Substitutions in a nanobody designed against a PAAR repeat-containing protein

The target is a PAAR repeat-containing protein from Burkholderiaceae.

Target sequence: MDRRFILKDDKTTHNGVVLDGIVGSSFDGRPLAYLGAPVSCHTCNTQGIIVSDGSPHTMSVMGKQVALENDLCQCKCEPLPKLVASQTMGSLTA

Starting nanobody, numbered sequentially along the chain: QVQLVESGGGLVQPGGSLRLSCAASGFTFSDYNMNWVRQPPGKGLEWVSDILRKVNLKTYADSVEGRFTIIRDNDKKMVYLQMTSLKTEDTAVYYCARGPTTGILGPNLEELSYEGQGTQVTVSS

Computed backbone of the complex, before any changes:
């Protein structure tokens, strides 16, 4: 199953925003997001981080694991928000 | 057999631009990450940039970010390095290098395969 990689400024299912990306990376001029990147969550009004959905993450850029669509925002929401990819051109088969 | 042929180097003034080319043959080009690496005079190899297999995802060393652009053309089996705002510190022999088939990008000179003779870039006033 193909999973699109997440970029800085991508959203969550709860209208959160990915706040940071990998320095030195570029996809269409935007940095890639990574596991551990900060995410603002406007539903529970907390700042969370990107965590794995439990599946393998084999792509690494500049020593950081790349965040994929449907990875989770670890914040105070239940269920945790899922990351939503803004781009359709780049993915990995998981 | 694997071949990588670099070209496009030359003498340029600071602030100038150059585009390096790398022609690849002898392997399934689109399956491999591709890299540019440079060797300044009297120094070791320095990683410059890479580009992921199949898709247009790129990474750059801090020293060149914002000034250099790596480009691949899978149909023509070509890799380019578009260099702008060149500095005297960019003087080096530039090599095209075949990287791994993985989704791992960033500085890792040990996994690169070097087949070409390189192309000289000299930035001097």
């Amino acid at each position: 199953m193909d999973r699109r990689f997440i970029l800085k400024d991508d959203k969550t299912t709860h209208n959160g925003v990915v706040l940071d990306g990998i320095v030195g990376s570029s996809f269409d001029g935007r940095p890639l997001a990574y596991l551990g990147a900060p995410v603002s969550c406007h539903t529970c009004n907390t700042q969370g981080i990107i965590v794995s959905d439990g599946s393998p993450h084999t792509m690494s850029v500049m020593g950081k694991q790349v965040a994929l669509e449907n990875d989770l925002c670890q914040c105070k929401c239940e269920p945790l928000p899922k990351l939503v990819a803004s781009q359709t051109m780049g993915s990995l088969t998981a | 057999q694997v071949q990588l042929v670099e070209s496009g180097g030359g003498l340029v003034q600071p602030g100038g631009s150059l585009r390096l080319s790398c022609a690849a043959s002898g392997f399934t080009f689109s399956d491999y990450n591709m890299n540019w690496v440079r060797q300044p005079p009297g120094k070791g190899l320095e990683w410059v940039s890479d580009i992921l297999r199949k898709v247009n995802l790129k990474t750059y060393a801090d020293s060149v970010e914002g000034r250099f652009t790596i480009i691949r053309d899978n149909d023509k089996k070509m890799v380019y390095l578009q260099m702008t705002s060149l500095k005297t510190e960019d003087t080096a022999v530039y090599y095209c290098a075949r990287g791994p088939t993985t989704g791992i990008l960033g500085p890792n000179l040990e996994e690169l395969s070097y087949e070409g003779q390189g192309t000289q870039v000299t930035v001097s006033s």

All structures and outcomes here come from computation, and none has been measured in an experiment.

Trial 1. I104→M/L105→F, in the nanobody's CDR3, is predicted to weaken binding relative to the starting design. Both positions stay hydrophobic, with a more flexible chain at 104 and a ring at 105. Neither design can be placed reliably on the target, so there are no contacts to explain the difference.

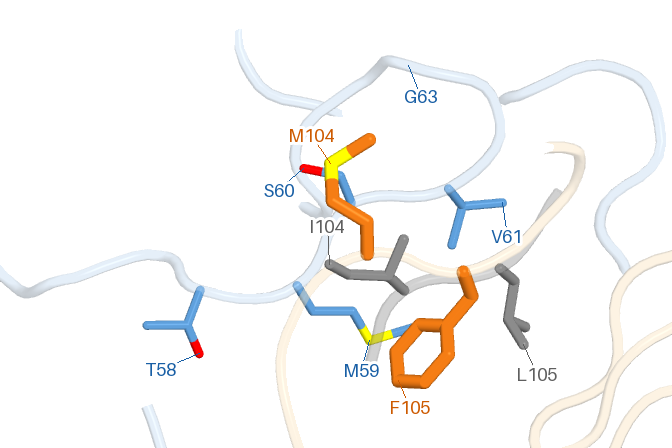
I104→M/L105→F near target T58, M59, S60 and V61, with old side chains gray, new ones orange and target residues blue. Each close-up shows one of several predicted models, with close polar atoms joined by dashes; some don't hold up in repeat predictions, and the text doesn't count them.

Trial 2. L105→Y alone is also disfavored by the calculation. The binding mode is still uncertain, so this only hints that an aromatic ring is a poor match for this CDR3 position.

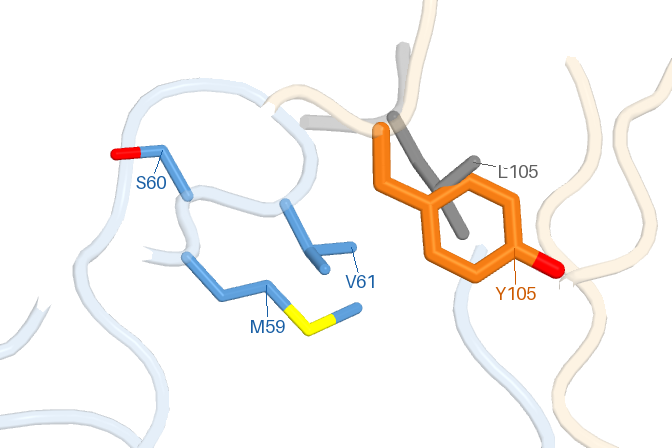
L105→Y with target M59, S60 and V61.

Trial 3. With N56→L/T59→L, in the CDR2 region, predicted affinity decreases. Replacing two small polar side chains with leucines adds hydrophobic surface but produces no dependable complex, and their effects cannot be separated. The starting design remains the running best.

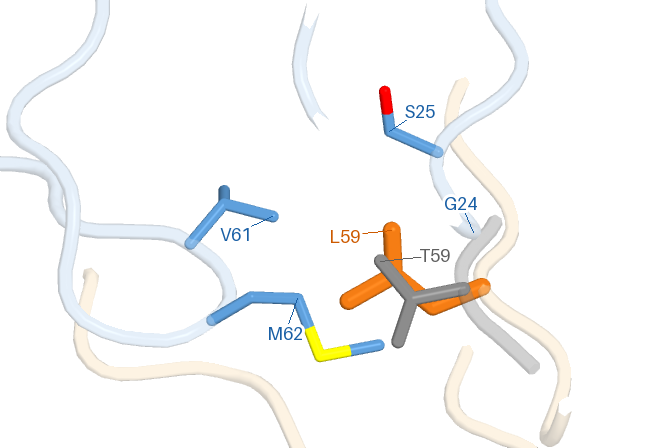
T59→L with target G24, S25, V61 and M62.

Trial 4. G103→D/L105→M, in CDR3, is predicted to strengthen binding greatly, and the nanobody now takes up a well-defined position. Its D103 rests against target M59 and makes a backbone hydrogen bond with target S60. Its M105 pairs through the backbone with target S60 and M62 and touches target V61.

Unbranched methionine may fit this surface while letting the two backbones meet, and replacing glycine may stiffen the loop. Either could account for the gain, and both are carried forward.

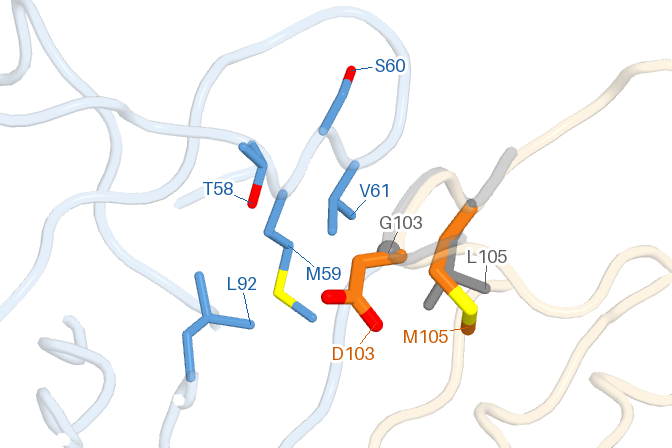
G103→D/L105→M with target T58, M59, S60, V61 and L92.

Trial 5. L52→W, in CDR2, is predicted to improve binding. Leucine touches only target M59, whereas tryptophan also reaches target F5 and L92, so its broad ring plausibly bridges this hydrophobic patch. Nearby, binder N56 gains a backbone hydrogen bond with target D28, and binder L57 gains contact with target F27. W52 joins the running best.

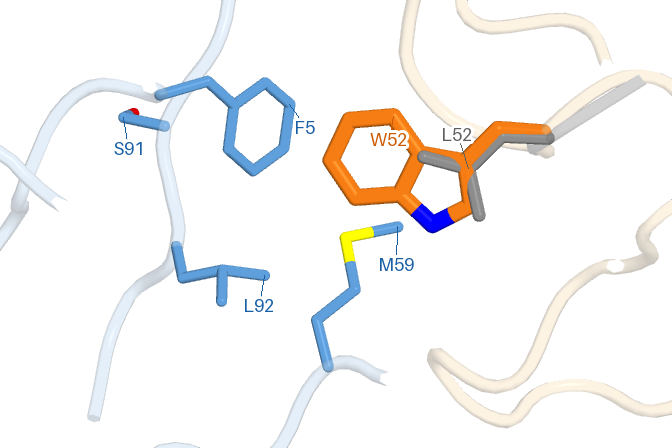
L52→W with target F5, M59, S91 and L92.

Trial 6. L57→W/D103→Y is predicted to be very damaging. In the running best, binder L57 sits among target F5, F27, L32 and M59, while binder D103 lies along target M59 and S60. With both enlarged to aromatics, the model no longer finds a reliable complex. Crowding is a possible cause, but this pair cannot show at which site.

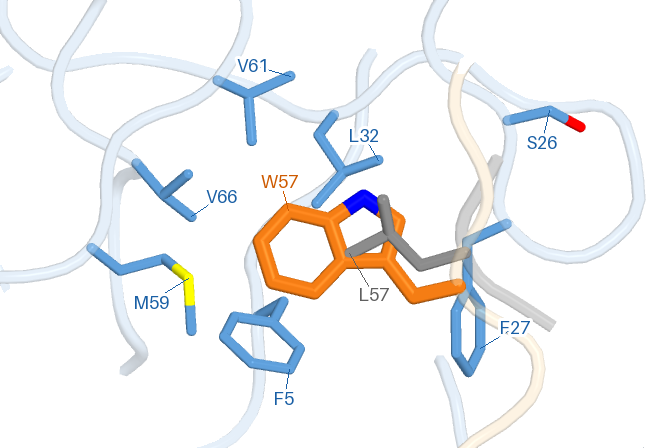
L57→W with target F5, F27, L32, M59 and V61.

Trial 7. Predicted affinity decreases sharply with L57→W/D103→E, and the nanobody's placement again becomes uncertain. Glutamate keeps aspartate's charge and adds just one methylene. Suspicion therefore falls on the tryptophan shared with trial 6, although neither pair isolates it.

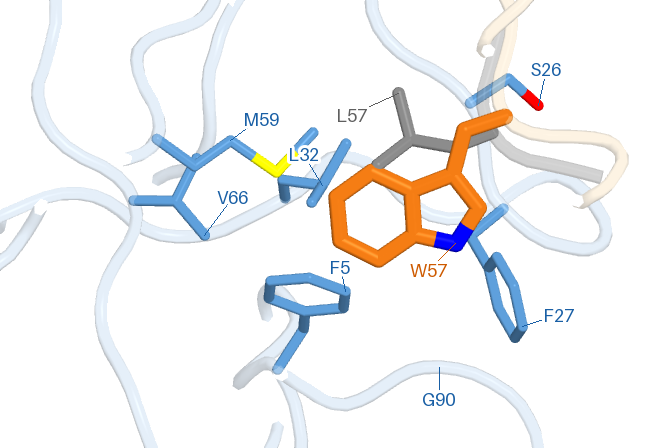
L57→W with target F5, F27, L32, M59 and G90.

Trial 8. W52→I is strongly disfavored by the calculation. Isoleucine keeps the contact with target M59 but falls short of target F5 and L92. The backbone bond from binder N56 to target D28 disappears, as does the contact of binder L57 with target F27. Both arrived with tryptophan, which suggests that the ring helps seat the rest of CDR2.

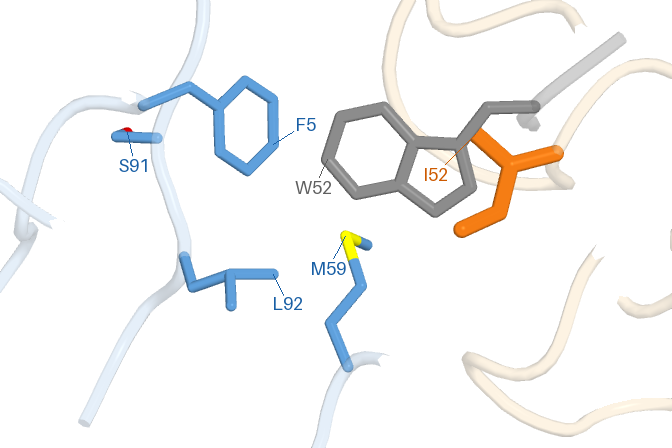
W52→I with target F5, M59, S91 and L92.

Trial 9. L57→D/T59→Y is predicted to impair binding severely, leaving no trustworthy arrangement of the two proteins. Aspartate would put a charge into leucine's hydrophobic site, where shedding water is likely to be costly. Tyrosine may also be too large to replace binder T59, which lies against target S25 and M62. Either or both could be responsible.

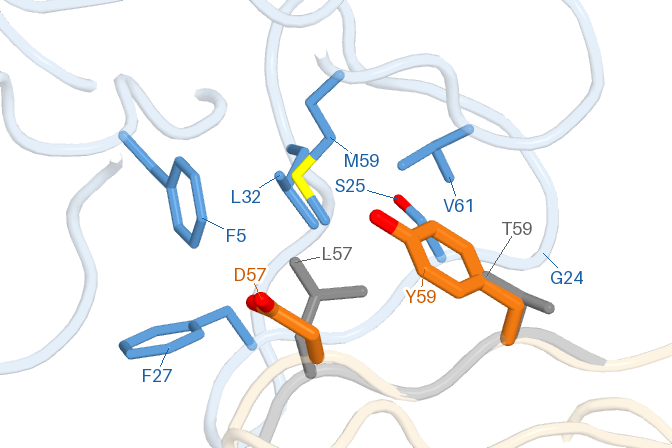
L57→D/T59→Y laid onto the earlier design's pose, with target F5, G24, S25, F27, L32 and M59.

Trial 10. L57→Y is predicted to weaken binding greatly. This substitution alone turns a defined complex, with binder L57 against target F5, F27, L32 and M59, into an uncertain one. Although two phenylalanines line the site, a rigid ring with a polar tip apparently fits it much less well than leucine does.

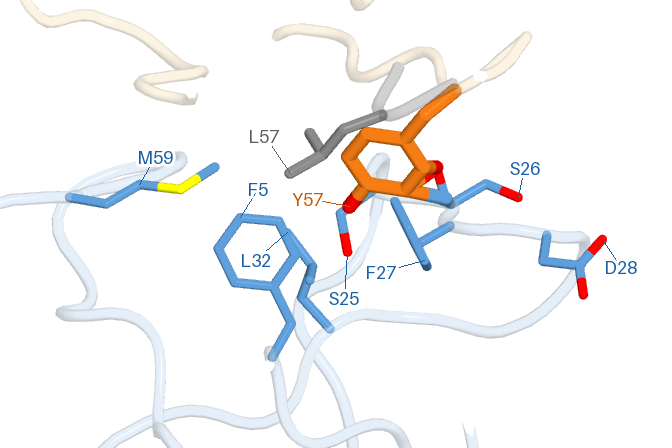
L57→Y with target F5, F27, D28, L32 and M59.

Trial 11. With W52→S, predicted affinity decreases steeply. Serine makes no lasting contact with the target, giving up tryptophan's hold on F5, M59 and L92. Binder N56 also loses its hydrogen bonds to target D28, and binder T59 loses target M62. Binder V55 now touches target F5, but this seems a poor replacement for the ring.

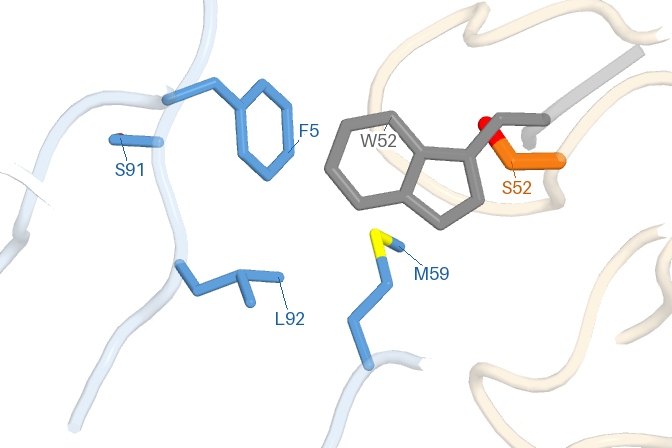
W52→S with target F5, M59, S91 and L92.

Trial 12. The calculation strongly disfavors L57→E/D103→N, for which it finds no dependable binding mode. Asparagine is close to aspartate in shape and could in principle keep the backbone bond with target S60. The likelier problem is the charge placed among target F5, F27 and L32, though the two substitutions are not separated here.

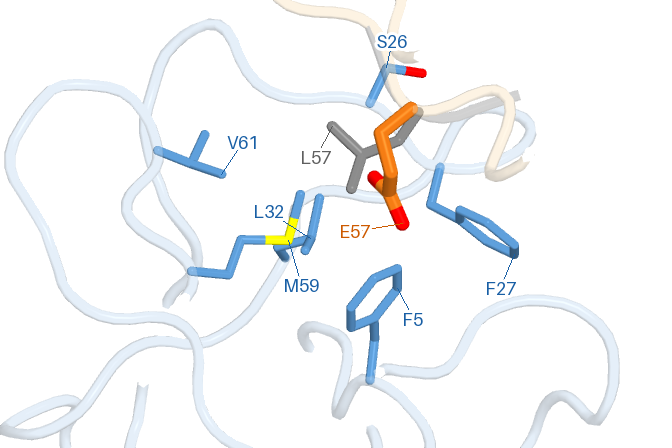
L57→E laid onto the earlier design's pose, with target F5, F27, L32 and M59.

Trial 13. K58→V, at the end of CDR2, is predicted to be tolerated, with essentially no change in binding. Both residues form a backbone hydrogen bond with target S26, which lies in a strand, and valine adds some packing against it. The bond needs no particular side chain, which may explain the indifference. The running best keeps K58.

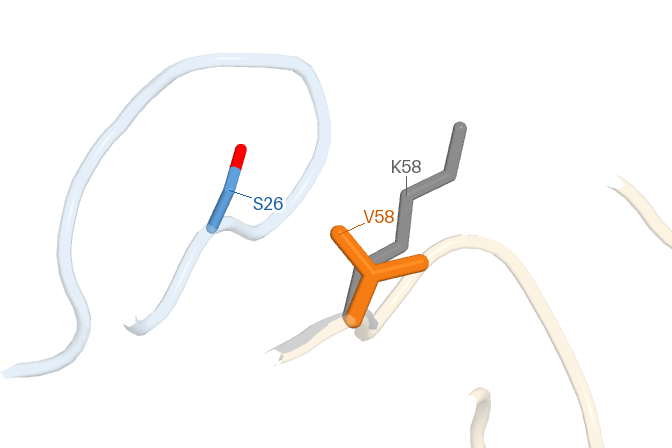
K58→V with target S26.

Trial 14. W52→Y is predicted to be highly damaging. Tyrosine retains target M59 but loses target F5 and L92, suggesting that a single ring cannot span the patch as tryptophan does. Leucine also touches only M59, however, so the contacts do not explain why tyrosine falls so far behind.

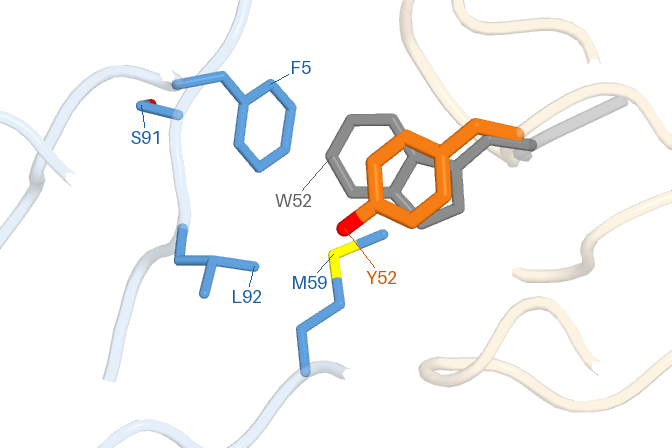
W52→Y with target F5, M59, S91 and L92.

Trial 15. L57→W on its own is predicted to impair binding severely. Without leucine among target F5, F27, L32 and M59, the complex cannot be modelled reliably, probably because tryptophan is too bulky for the site. This substitution is enough to account for trials 6 and 7, which therefore say little about tyrosine or glutamate at binder position 103.

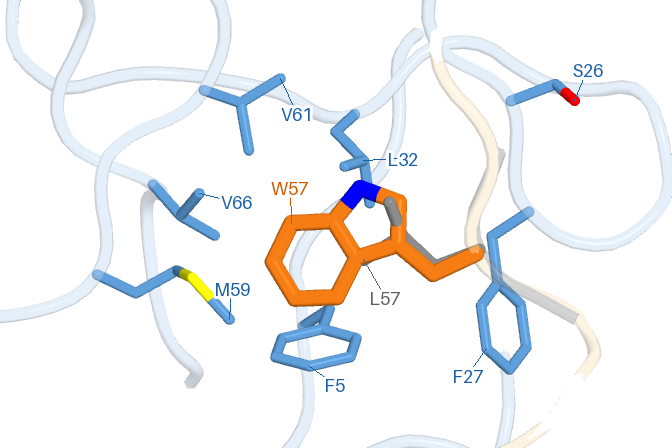
L57→W with target F5, F27, L32, M59 and V66.

Trial 16. With N56→R/D103→L, predicted affinity increases greatly. Binder N56 hydrogen-bonds to target D28; arginine keeps the backbone bond, forms a salt bridge with that aspartate and lies against target F27, D28 and M89. In CDR3, L103 preserves the contact with target M59 and the backbone bond with target S60, and adds target T58. Binder W52 also picks up target G90.

Leucine plausibly suits the nonpolar surface of target M59 better than a carboxylate does, while arginine complements the charge of target D28. This trial alone cannot divide the credit. Both substitutions enter the running best.

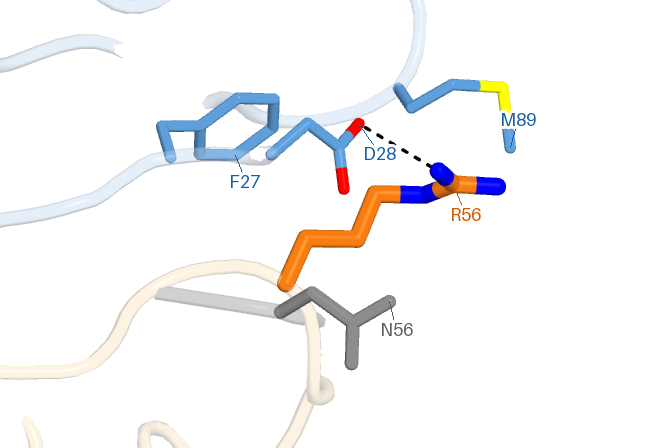
N56→R with target F27, D28 and M89.

Trial 17. R56→N, with L103 retained, leaves predicted affinity about the same. Asparagine gives up the salt bridge and the contact with target M89, and binder L57 loses target F5. Yet asparagine still touches target F27 and D28, keeping the backbone bond and making another hydrogen bond to D28.

This variant differs from the trial 5 design only by D103→L, so the leucine appears to supply most of the gain in trial 16. The salt bridge, however convincing it looks, seems to add little. The running best keeps R56.

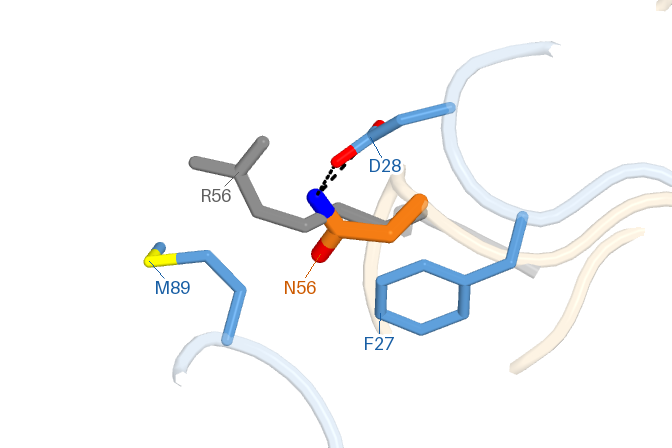
R56→N with target F27, D28 and M89.

The best design overall is the one from trial 16. It carries L52→W/N56→R/G103→L/L105→M, has a confidently modelled interface and is predicted to bind far better than the starting nanobody.

Final sequence: QVQLVESGGGLVQPGGSLRLSCAASGFTFSDYNMNWVRQPPGKGLEWVSDIWRKVRLKTYADSVEGRFTIIRDNDKKMVYLQMTSLKTEDTAVYYCARGPTTLIMGPNLEELSYEGQGTQVTVSS

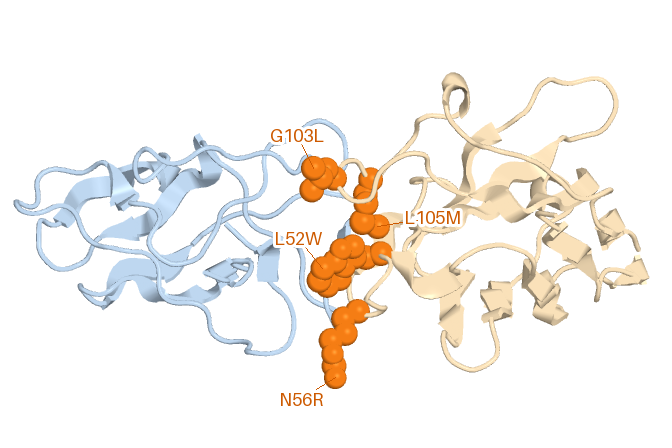
The final complex, with the target pale blue, the binder pale orange and the side chains that differ from the start as orange spheres.

Against this target, the predictions favor a binder that combines backbone pairing with closely fitted hydrophobic side chains. In and beside CDR2, binder positions 56, 58 and 60 pair with the backbone of target D28, S26 and G24. In CDR3, positions 103 and 105 pair with target S60 and M62. Binder W47, T59 and P107 add packing around target M62, though none is tested alone.

The clearest side-chain preferences are tryptophan at binder position 52, against target F5 and G90 in the final model; leucine at 57, among target F5, F27 and L32; and leucine over aspartate at 103, against target T58 and M59. Flexible methionine at 105 covers target M59 and V61, but its support comes only from a paired substitution. There is more freedom at 56, which accepts arginine or asparagine beside target D28, and at 58, which accepts lysine or valine.

The predictions argue against anything smaller than tryptophan at 52, even tyrosine, and against the larger aromatics at 57. Acidic residues at 57 and aromatics at 105 also look unfavorable, on less direct evidence.